Biochemist: This site on an alpha/beta hydrolase from Rarobacter mixes basic and acidic side chains with exposed loop backbone and a few hydrophobic groups. How does a binder repay the cost of stripping water from such a surface?

The target sequence is: MHVLLIGGKHPRHKEWIRDLARAFEEAGDDPVIHDYANWDRGDSGTDVLGELAAVADLAETIEGPYAIVAKSIGTAITTIGVARGELRPTRVVFLGIPLSGLDEFSVAVARDLAALPDGVVVQNENDPWGTASEIEEFLAANGASQLRLVTIAGETTHDYLDFEQIVELTHEG

The starting design, a 68-residue minibinder, is: SEEAEEEVLKLLKEGVERYTVEEVMEMLDKLQKRLGLTPQEMADILASILKKYPENEKIAKVIKKYGL

Here is the predicted structure of the unmutated complex.
């Protein structure tokens, strides 16, 4: 199964996404990693729409159907890209939609959620960027009934490290 | 460490009163390198600060933008 992996923009995600890719490889999948341009510079500055363009180019290299697994700002990139017809995944798995960090992308993400294919949102119950309850309301308010919410009870971080669960959720489709 | 966290907090407290969010984020990148912190270590420090000072909206905005 081809899986396009889109992390958050912060350089800590470079190692995290490689660990996730290894879990997909061990499951017999074909992961494709998006590397943010700022990671080689070791800085936090990024052009989100420029990253979308690079992700779309990367997706064009994938032969056949693919799923997307996206974390944090990667969920906004995916949502906007799908609505624009630049990304065409058969399934999405979102990890930690960053509601309070969306800023200028808030309106576009809210508008475009309903265009996503069937999928799953994994949200830590008390994620500082957006609680699972806030995400539940956000999905309902924006007509995203095709996305199933999986809440991680008691978890307070913006970190998504249960790679076995992520792989299983990706395969469910 | 506690020493690294205190330096990051000081930068945030002073920086958010004087500079834009983007400028403070650049200052955090430079401080991380000066302190010899990995990206993950800086992220962990910022998460700790966010938990301790959730009421400071200016600091929270920088941390949330930085950690996406």
């Amino acid at each position: 199964m081809h899986v396009l992996l889109i992390g958050g923009k912060h350089p800590r995600h470079k190692e995290w996404i490689r660990d996730l890719a290894r879990a997909f490889e061990e499951a017999g999948d074909d992961p494709v990693i998006h590397d943010y341009a700022n990671w080689d510079r070791g800085d936090s500055g990024t052009d989100v729409l420029g990253e979308l363009a690079a992700v779309a180019d990367l997706a064009e290299t994938i032969e056949g159907p693919y799923a997307i697994v996206a974390k944090s700002i990667g969920t906004a990139i995916t949502t906007i890209g799908v609505a624009r017809g630049e990304l065409r995944p058969t399934r999405v798995v979102f990890l930690g939609i960053p509601l309070s960090g969306l800023d200028e992308f808030s309106v576009a993400v809210a508008r475009d959620l309903a265009a996503l294919p069937d999928g799953v949102v994994v949200q830590n119950e008390n994620d500082p960027w957006g609680t699972a309850s806030e995400i539940e309301e956000f999905l309902a308010a924006n007509g995203a009934s095709q996305l199933r919410l999986v809440t991680i009870a008691g978890e307070t971080t913006h970190d998504y490290l249960d790679f076995e669960q992520i792989v299983e959720l990706t395969h469910e489709g | 460490s506690e020493e690294a966290e205190e330096e990051v907090l000081k930068l945030l407290k002073e920086g958010v009163e004087r500079y834009t969010v983007e400028e403070v984020m650049e200052m955090l990148d430079k401080l991380q390198k000066r302190l010899g912190l990995t990206p993950q270590e800086m992220a962990d420090i910022l998460a700790s600060i966010l938990k301790k000072y959730p009421e400071n909206e200016k600091i929270a905005k920088v941390i949330k933008k930085y950690g996406l």

Structural biologist: By matching charge, hydrogen bonds and shape together. Every structure and binding effect here is computed, not measured. Each candidate is compared with the baseline, the best design so far.

Biochemist: Binder Q40, in helix 3, packs on target R12. Is Q40->E predicted to be the better binder?

Structural biologist: No, predicted far worse, with no reliable placement on the target. Glutamate beside arginine sounds attractive, so the contacts don't explain this.

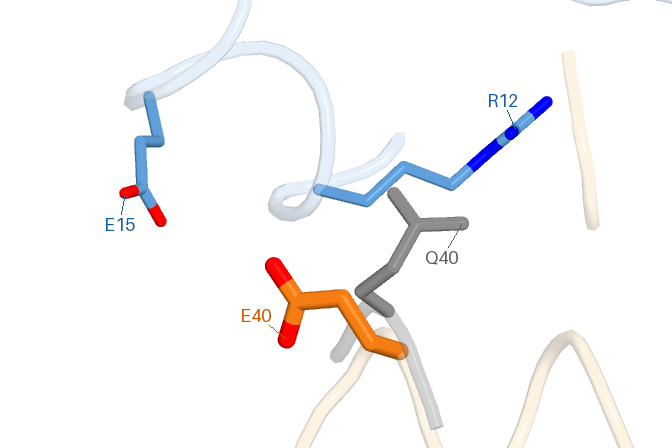
Q40->E near target R12 and E15, with the old side chain gray, the new one orange and target residues blue. In every panel, a dashed line is a polar contact in that particular model; the text goes by what most predictions agree on, which may be fewer bonds.

Biochemist: Binder I63, in helix 4, grazes target W129. Does I63->E favour or disfavour predicted binding?

Structural biologist: It strongly disfavours it, and the docking becomes uncertain. A charge may be costly where isoleucine probably supports the binder's own packing.

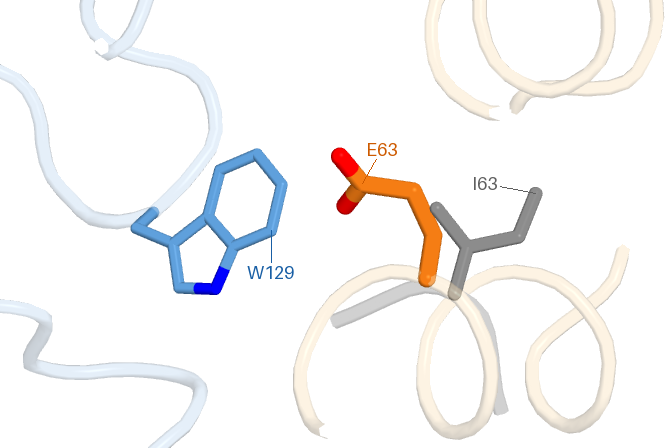
I63->E near target W129, with the variant laid onto the earlier design's pose.

Biochemist: The binder's terminal L68 packs on target K9, I73, P98 and G101, while its backbone hydrogen-bonds to K9 and S72. Is L68->W a predicted improvement?

Structural biologist: No, a large step backward, without a dependable pose. The rigid indole is probably too bulky for that pocket.

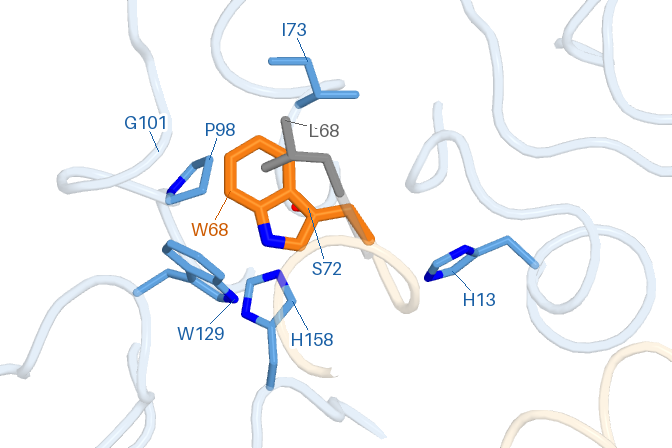
L68->W among target S72, I73, P98, G101 and W129.

Biochemist: Binder K51 has no steady contact. K64 hydrogen-bonds to target S100, P128 and W129 and packs on W129, while Y66 rests on target H10 and S44. What happens with K51->Q, K64->R and Y66->R?

Structural biologist: Predicted binding gets much weaker, with no settled arrangement. Arginine may reproduce neither lysine's hydrogen-bond geometry nor tyrosine's packing, but the edits can't be separated.

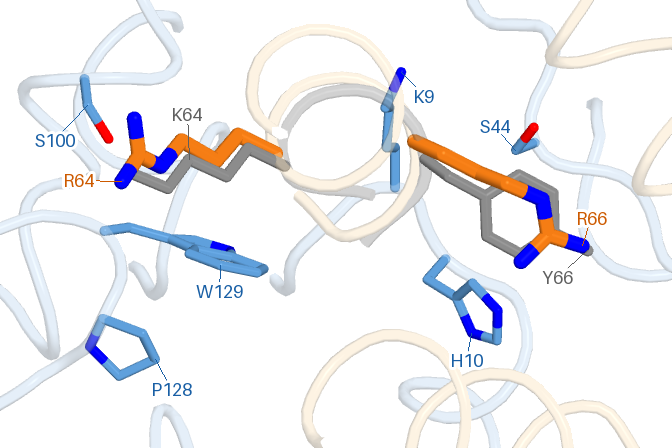
K64->R and Y66->R near target H10, S44, S100, P128 and W129.

Biochemist: Binder K65, in helix 4, forms salt bridges with target D103 and E104, and its backbone bonds to target K9. Is the design predicted to bind worse after K65->S?

Structural biologist: Yes, far worse, and its position is unresolved. Serine is short and neutral, so losing the charge pairing is the likely cost.

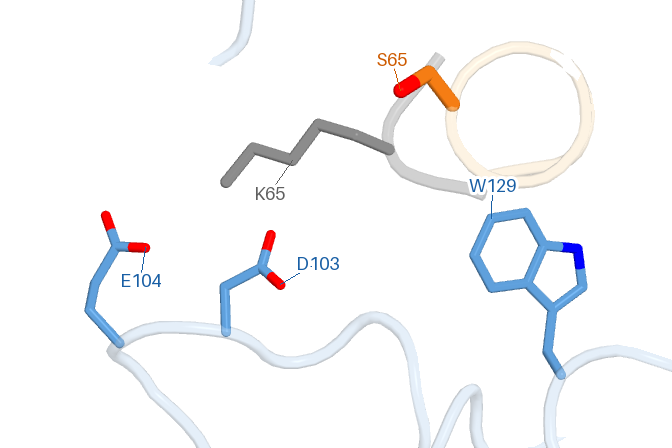
K65->S near target D103, E104 and W129.

Biochemist: Back to binder L68, in the pocket by target I73 and P98. Is L68->F predicted to be better?

Structural biologist: No, predicted far worse. Phenylalanine keeps the packing partners and adds target W129, and binder Y66 gains a backbone bond to target K9. However, the bond to target S72 disappears, suggesting that the ring displaces the terminal backbone.

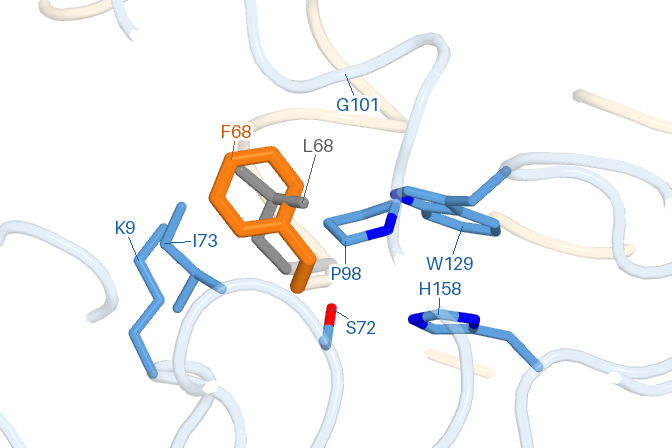
L68->F among target K9, S72, I73, P98, G101 and W129.

Biochemist: Binder P39 packs on target P11 and R12, K51 has no steady partner, and G67's backbone bonds to R12. Do P39->Y, K51->S and G67->S favour binding?

Structural biologist: They disfavour it in the prediction. Y39 adds target H10, S67 keeps the backbone bond and adds target W129, and S51 stays unengaged. Binder Q40 loses its packing on R12, perhaps crowded by tyrosine, though no edit is isolated.

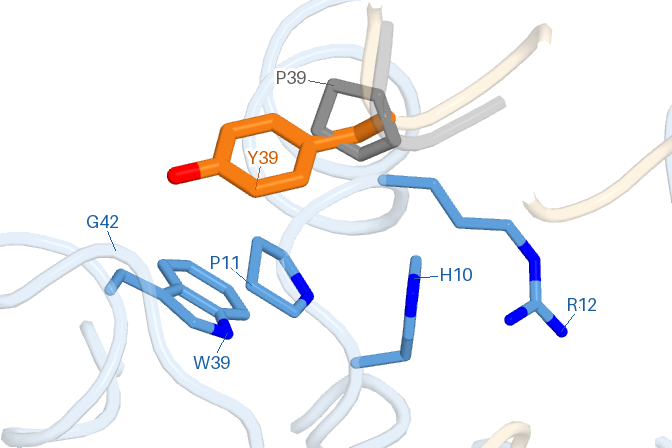
P39->Y near target H10, P11 and R12.

Biochemist: Binder Q40 touches target R12, K64 engages target S100, P128 and W129, and K65 pairs with target D103 and E104. Are Q40->W, K64->Y and K65->D an improvement?

Structural biologist: No, a large predicted step backward, with no credible complex. Aspartate facing acids should be repelled, and tyrosine lacks lysine's ammonium donor. Any of the edits could contribute.

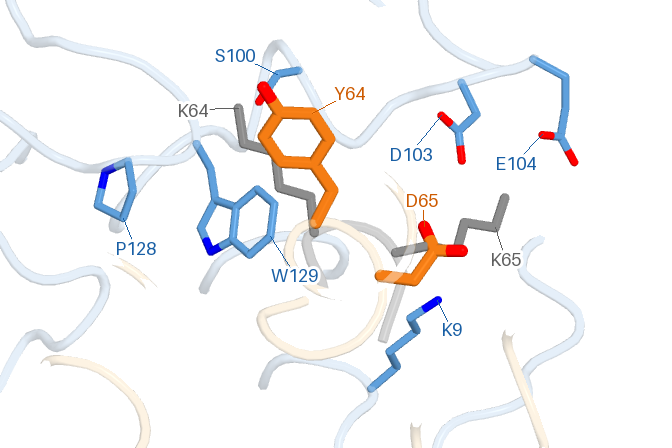
K64->Y and K65->D near target S100, D103, E104, P128 and W129.

Biochemist: What happens with I63->H, where the binder's isoleucine only brushes target W129?

Structural biologist: Predicted binding gets much weaker. Histidine packs on W129, and binder K33, K64 and K65 gain packing on target G42, S100 and D103, respectively. But binder L68 loses its packing on target K9 and I73, so the polar ring may unseat the terminus.

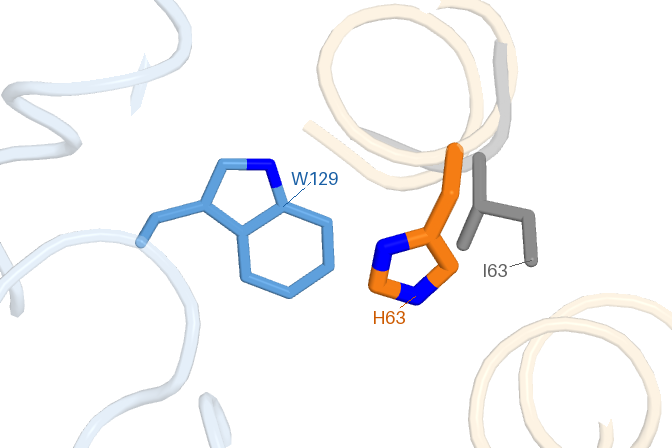
I63->H beside target W129.

Biochemist: Binder L68 bonds through its backbone to target K9 and S72. Is the design worse after L68->P?

Structural biologist: Yes, predicted far worse, with no trustworthy pose. Proline lacks an amide hydrogen, constrains the backbone and has less reach, any of which could spoil the fit.

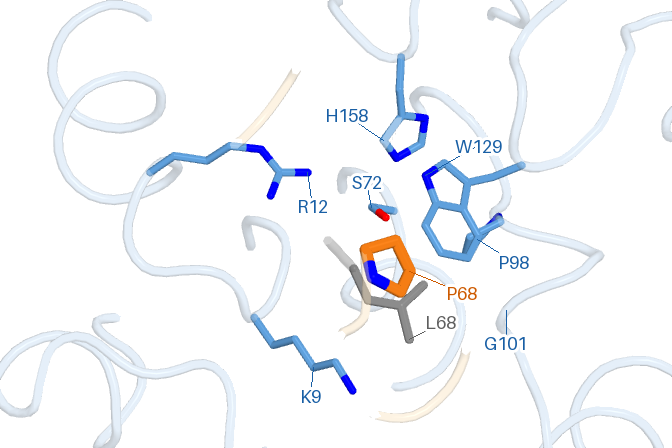
L68->P among target K9, S72, P98 and G101.

Biochemist: Binder D29, in helix 2, hydrogen-bonds to target S44 but sits near the like charge of target D43. G67 bonds to target R12, and L68 fills the pocket. Is the candidate with D29->M, G67->A and L68->H predicted to be better?

Structural biologist: No, predicted far worse, and it can't be placed reliably. Methionine removes the repulsion but also the carboxylate's hydrogen bonding, while histidine brings a polar ring to the pocket. The individual effects are unknown.

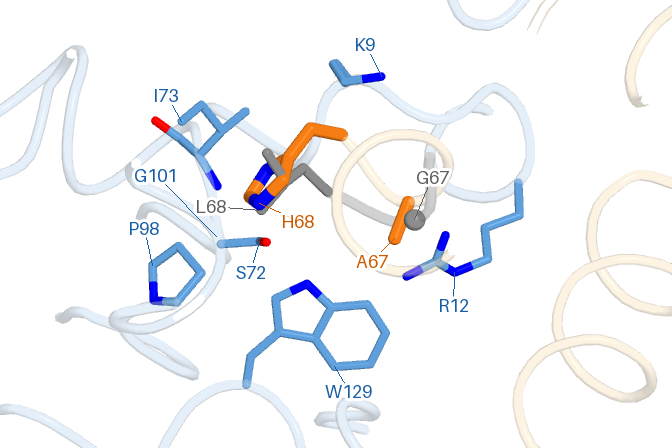
L68->H and G67->A near target R12, S72, I73 and P98, with the variant laid onto the earlier design's pose.

Biochemist: Binder I63 skims target W129, G67 bonds to target R12, and L68 packs around target I73. Do I63->L, G67->D and L68->M favour binding?

Structural biologist: They favour predicted binding, and all carry forward as the new baseline. L63 still only skims W129. D67 packs on target H10 and R12, forms a salt bridge with R12, and bonds through its backbone to W129. M68 gives up packing on target K9 but keeps its backbone bonds and adds one to I73. Charge pairing and methionine's flexibility may both help, but neither is isolated.

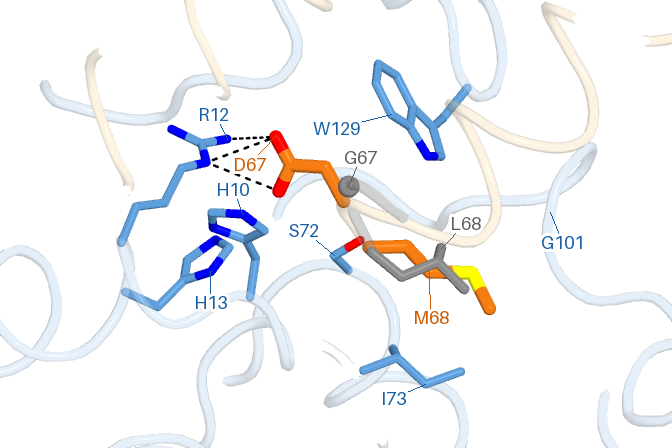
L68->M and G67->D near target H10, R12, S72, I73 and W129.

Biochemist: Binder Q40 contacts target R12, K65 pairs with target D103 and E104, and Y66 lies on target H10 and S44. Do Q40->E, K65->R and Y66->R improve on this baseline?

Structural biologist: No, a large predicted step backward, with the binding mode uncertain. Q40->E was already costly alone, so this says little about either arginine.

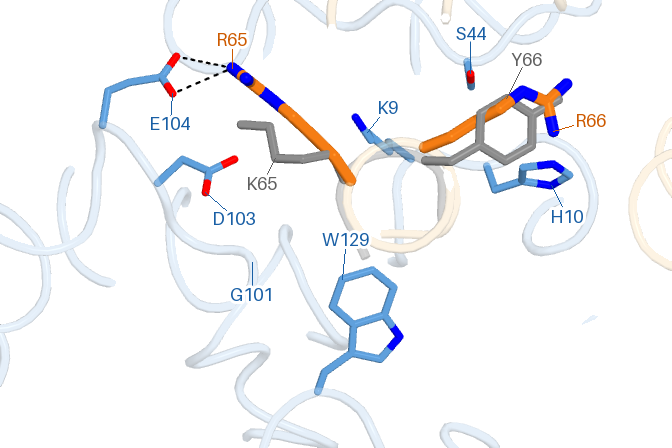
K65->R and Y66->R near target H10, S44, D103 and E104.

Biochemist: Binder P39 rests on target P11 and R12, K61 forms a salt bridge with target D103, and M68 packs on target I73, P98 and G101. What happens with P39->Q, K61->N and M68->N?

Structural biologist: Predicted binding gets much weaker, and no convincing pose emerges. Polar amides replace a charge and nonpolar packing, so several losses may add up.

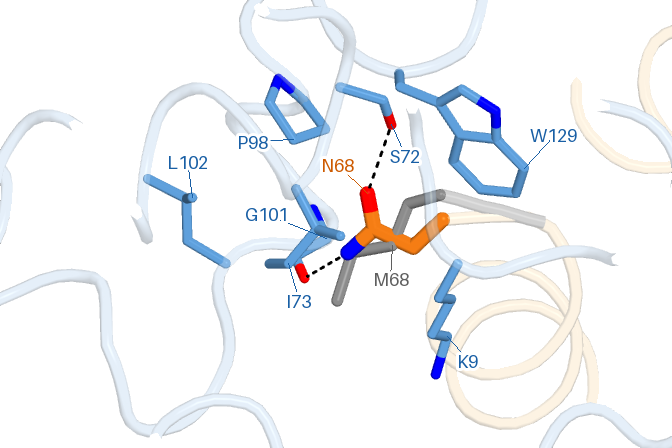
M68->N among target S72, I73, P98 and G101.

Biochemist: Binder M25, in helix 2, makes only glancing contact with target S44. Is the design worse after M25->L?

Structural biologist: Yes, predicted far worse, though leucine grazes S44 too. Binder Y66 gains a hydrogen bond to target H10, and D67's packing shifts from H10 to target W129. Binder Q40 loses packing on target R12, and K61 loses its bridge to target D103. Branching may alter how the helices pack, but the local contact explains little.

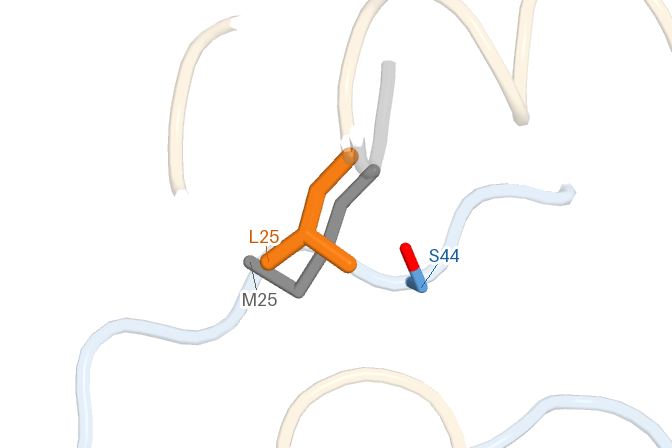
M25->L beside target S44.

Biochemist: Binder L63 just brushes target W129. Is the reversion L63->I predicted to be better?

Structural biologist: Yes, predicted better, and it becomes the baseline. Isoleucine now packs on W129, so its shape seems to fit better here. The earlier gain therefore probably came from position 67, 68 or both.

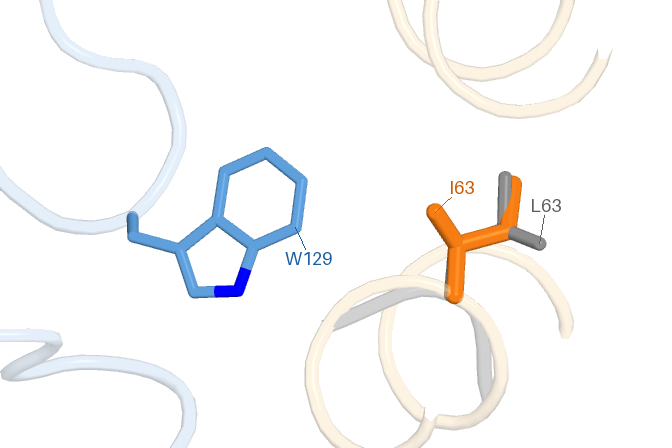
L63->I beside target W129.

Biochemist: Binder D67 packs on target H10 and R12, with a salt bridge to R12 and a backbone bond to target W129. Does D67->L favour or disfavour binding?

Structural biologist: It favours predicted binding and joins the baseline. Leucine packs on H10, R12 and W129, its backbone bonds to R12, and binder M68 also reaches W129. The salt bridge and backbone bond to W129 go, as do binder Q40's hydrogen bond to R12 and I63's packing on W129. Covering the rings and arginine's nonpolar stem probably pays more than a salt bridge that requires dehydrating a carboxylate.

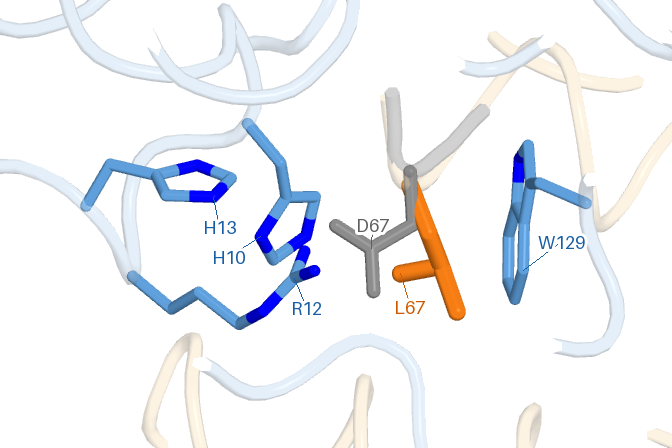
D67->L among target H10, R12, H13 and W129.

Biochemist: Binder K33, in helix 2, lightly touches target R41 and G42. Is K33->Y an improvement?

Structural biologist: No, predicted roughly equal, so the baseline stays. Tyrosine finds no steady partner, suggesting that this position is peripheral.

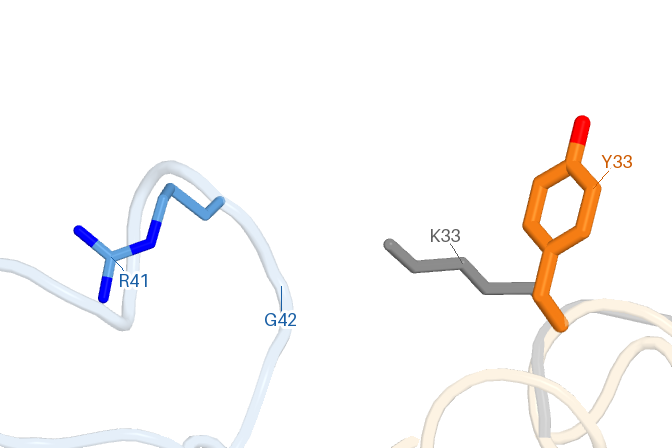
K33->Y near target R41 and G42.

Biochemist: Which design is best overall, and what does this target want?

Structural biologist: The best carries G67->L and L68->M relative to the start. It is predicted to bind far better, with a confidently modelled interface.

Its sequence is: SEEAEEEVLKLLKEGVERYTVEEVMEMLDKLQKRLGLTPQEMADILASILKKYPENEKIAKVIKKYLM

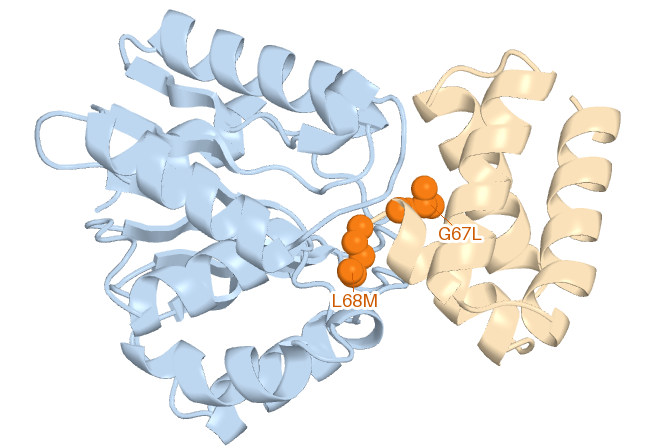
The final complex, with the target pale blue, the binder pale orange and side chains that differ from the start as orange spheres.

Structural biologist: The predictions favour an interface carried by the binder's C-terminal end. Position 67 suits leucine, against target H10, R12 and W129. Position 68 suits a flexible, nonpolar chain by target I73, P98 and G101, with its backbone bonded to target K9 and S72. Binder K65 and K61 supply positive charge to the acidic patch around target D103, while K64 hydrogen-bonds around target S100 and P128. Binder Y66, P39 and Q40 cover the target's H10 to R12 stretch, and D29 bonds to target S44. Of these supporting residues, only K65 and Q40 are tested singly.

The predictions disfavour aromatic rings or proline at binder position 68, polar replacements for I63, glutamate at 40 and serine at 65. They also favour keeping M25, since even a conservative edit at the edge can disturb the modelled interface.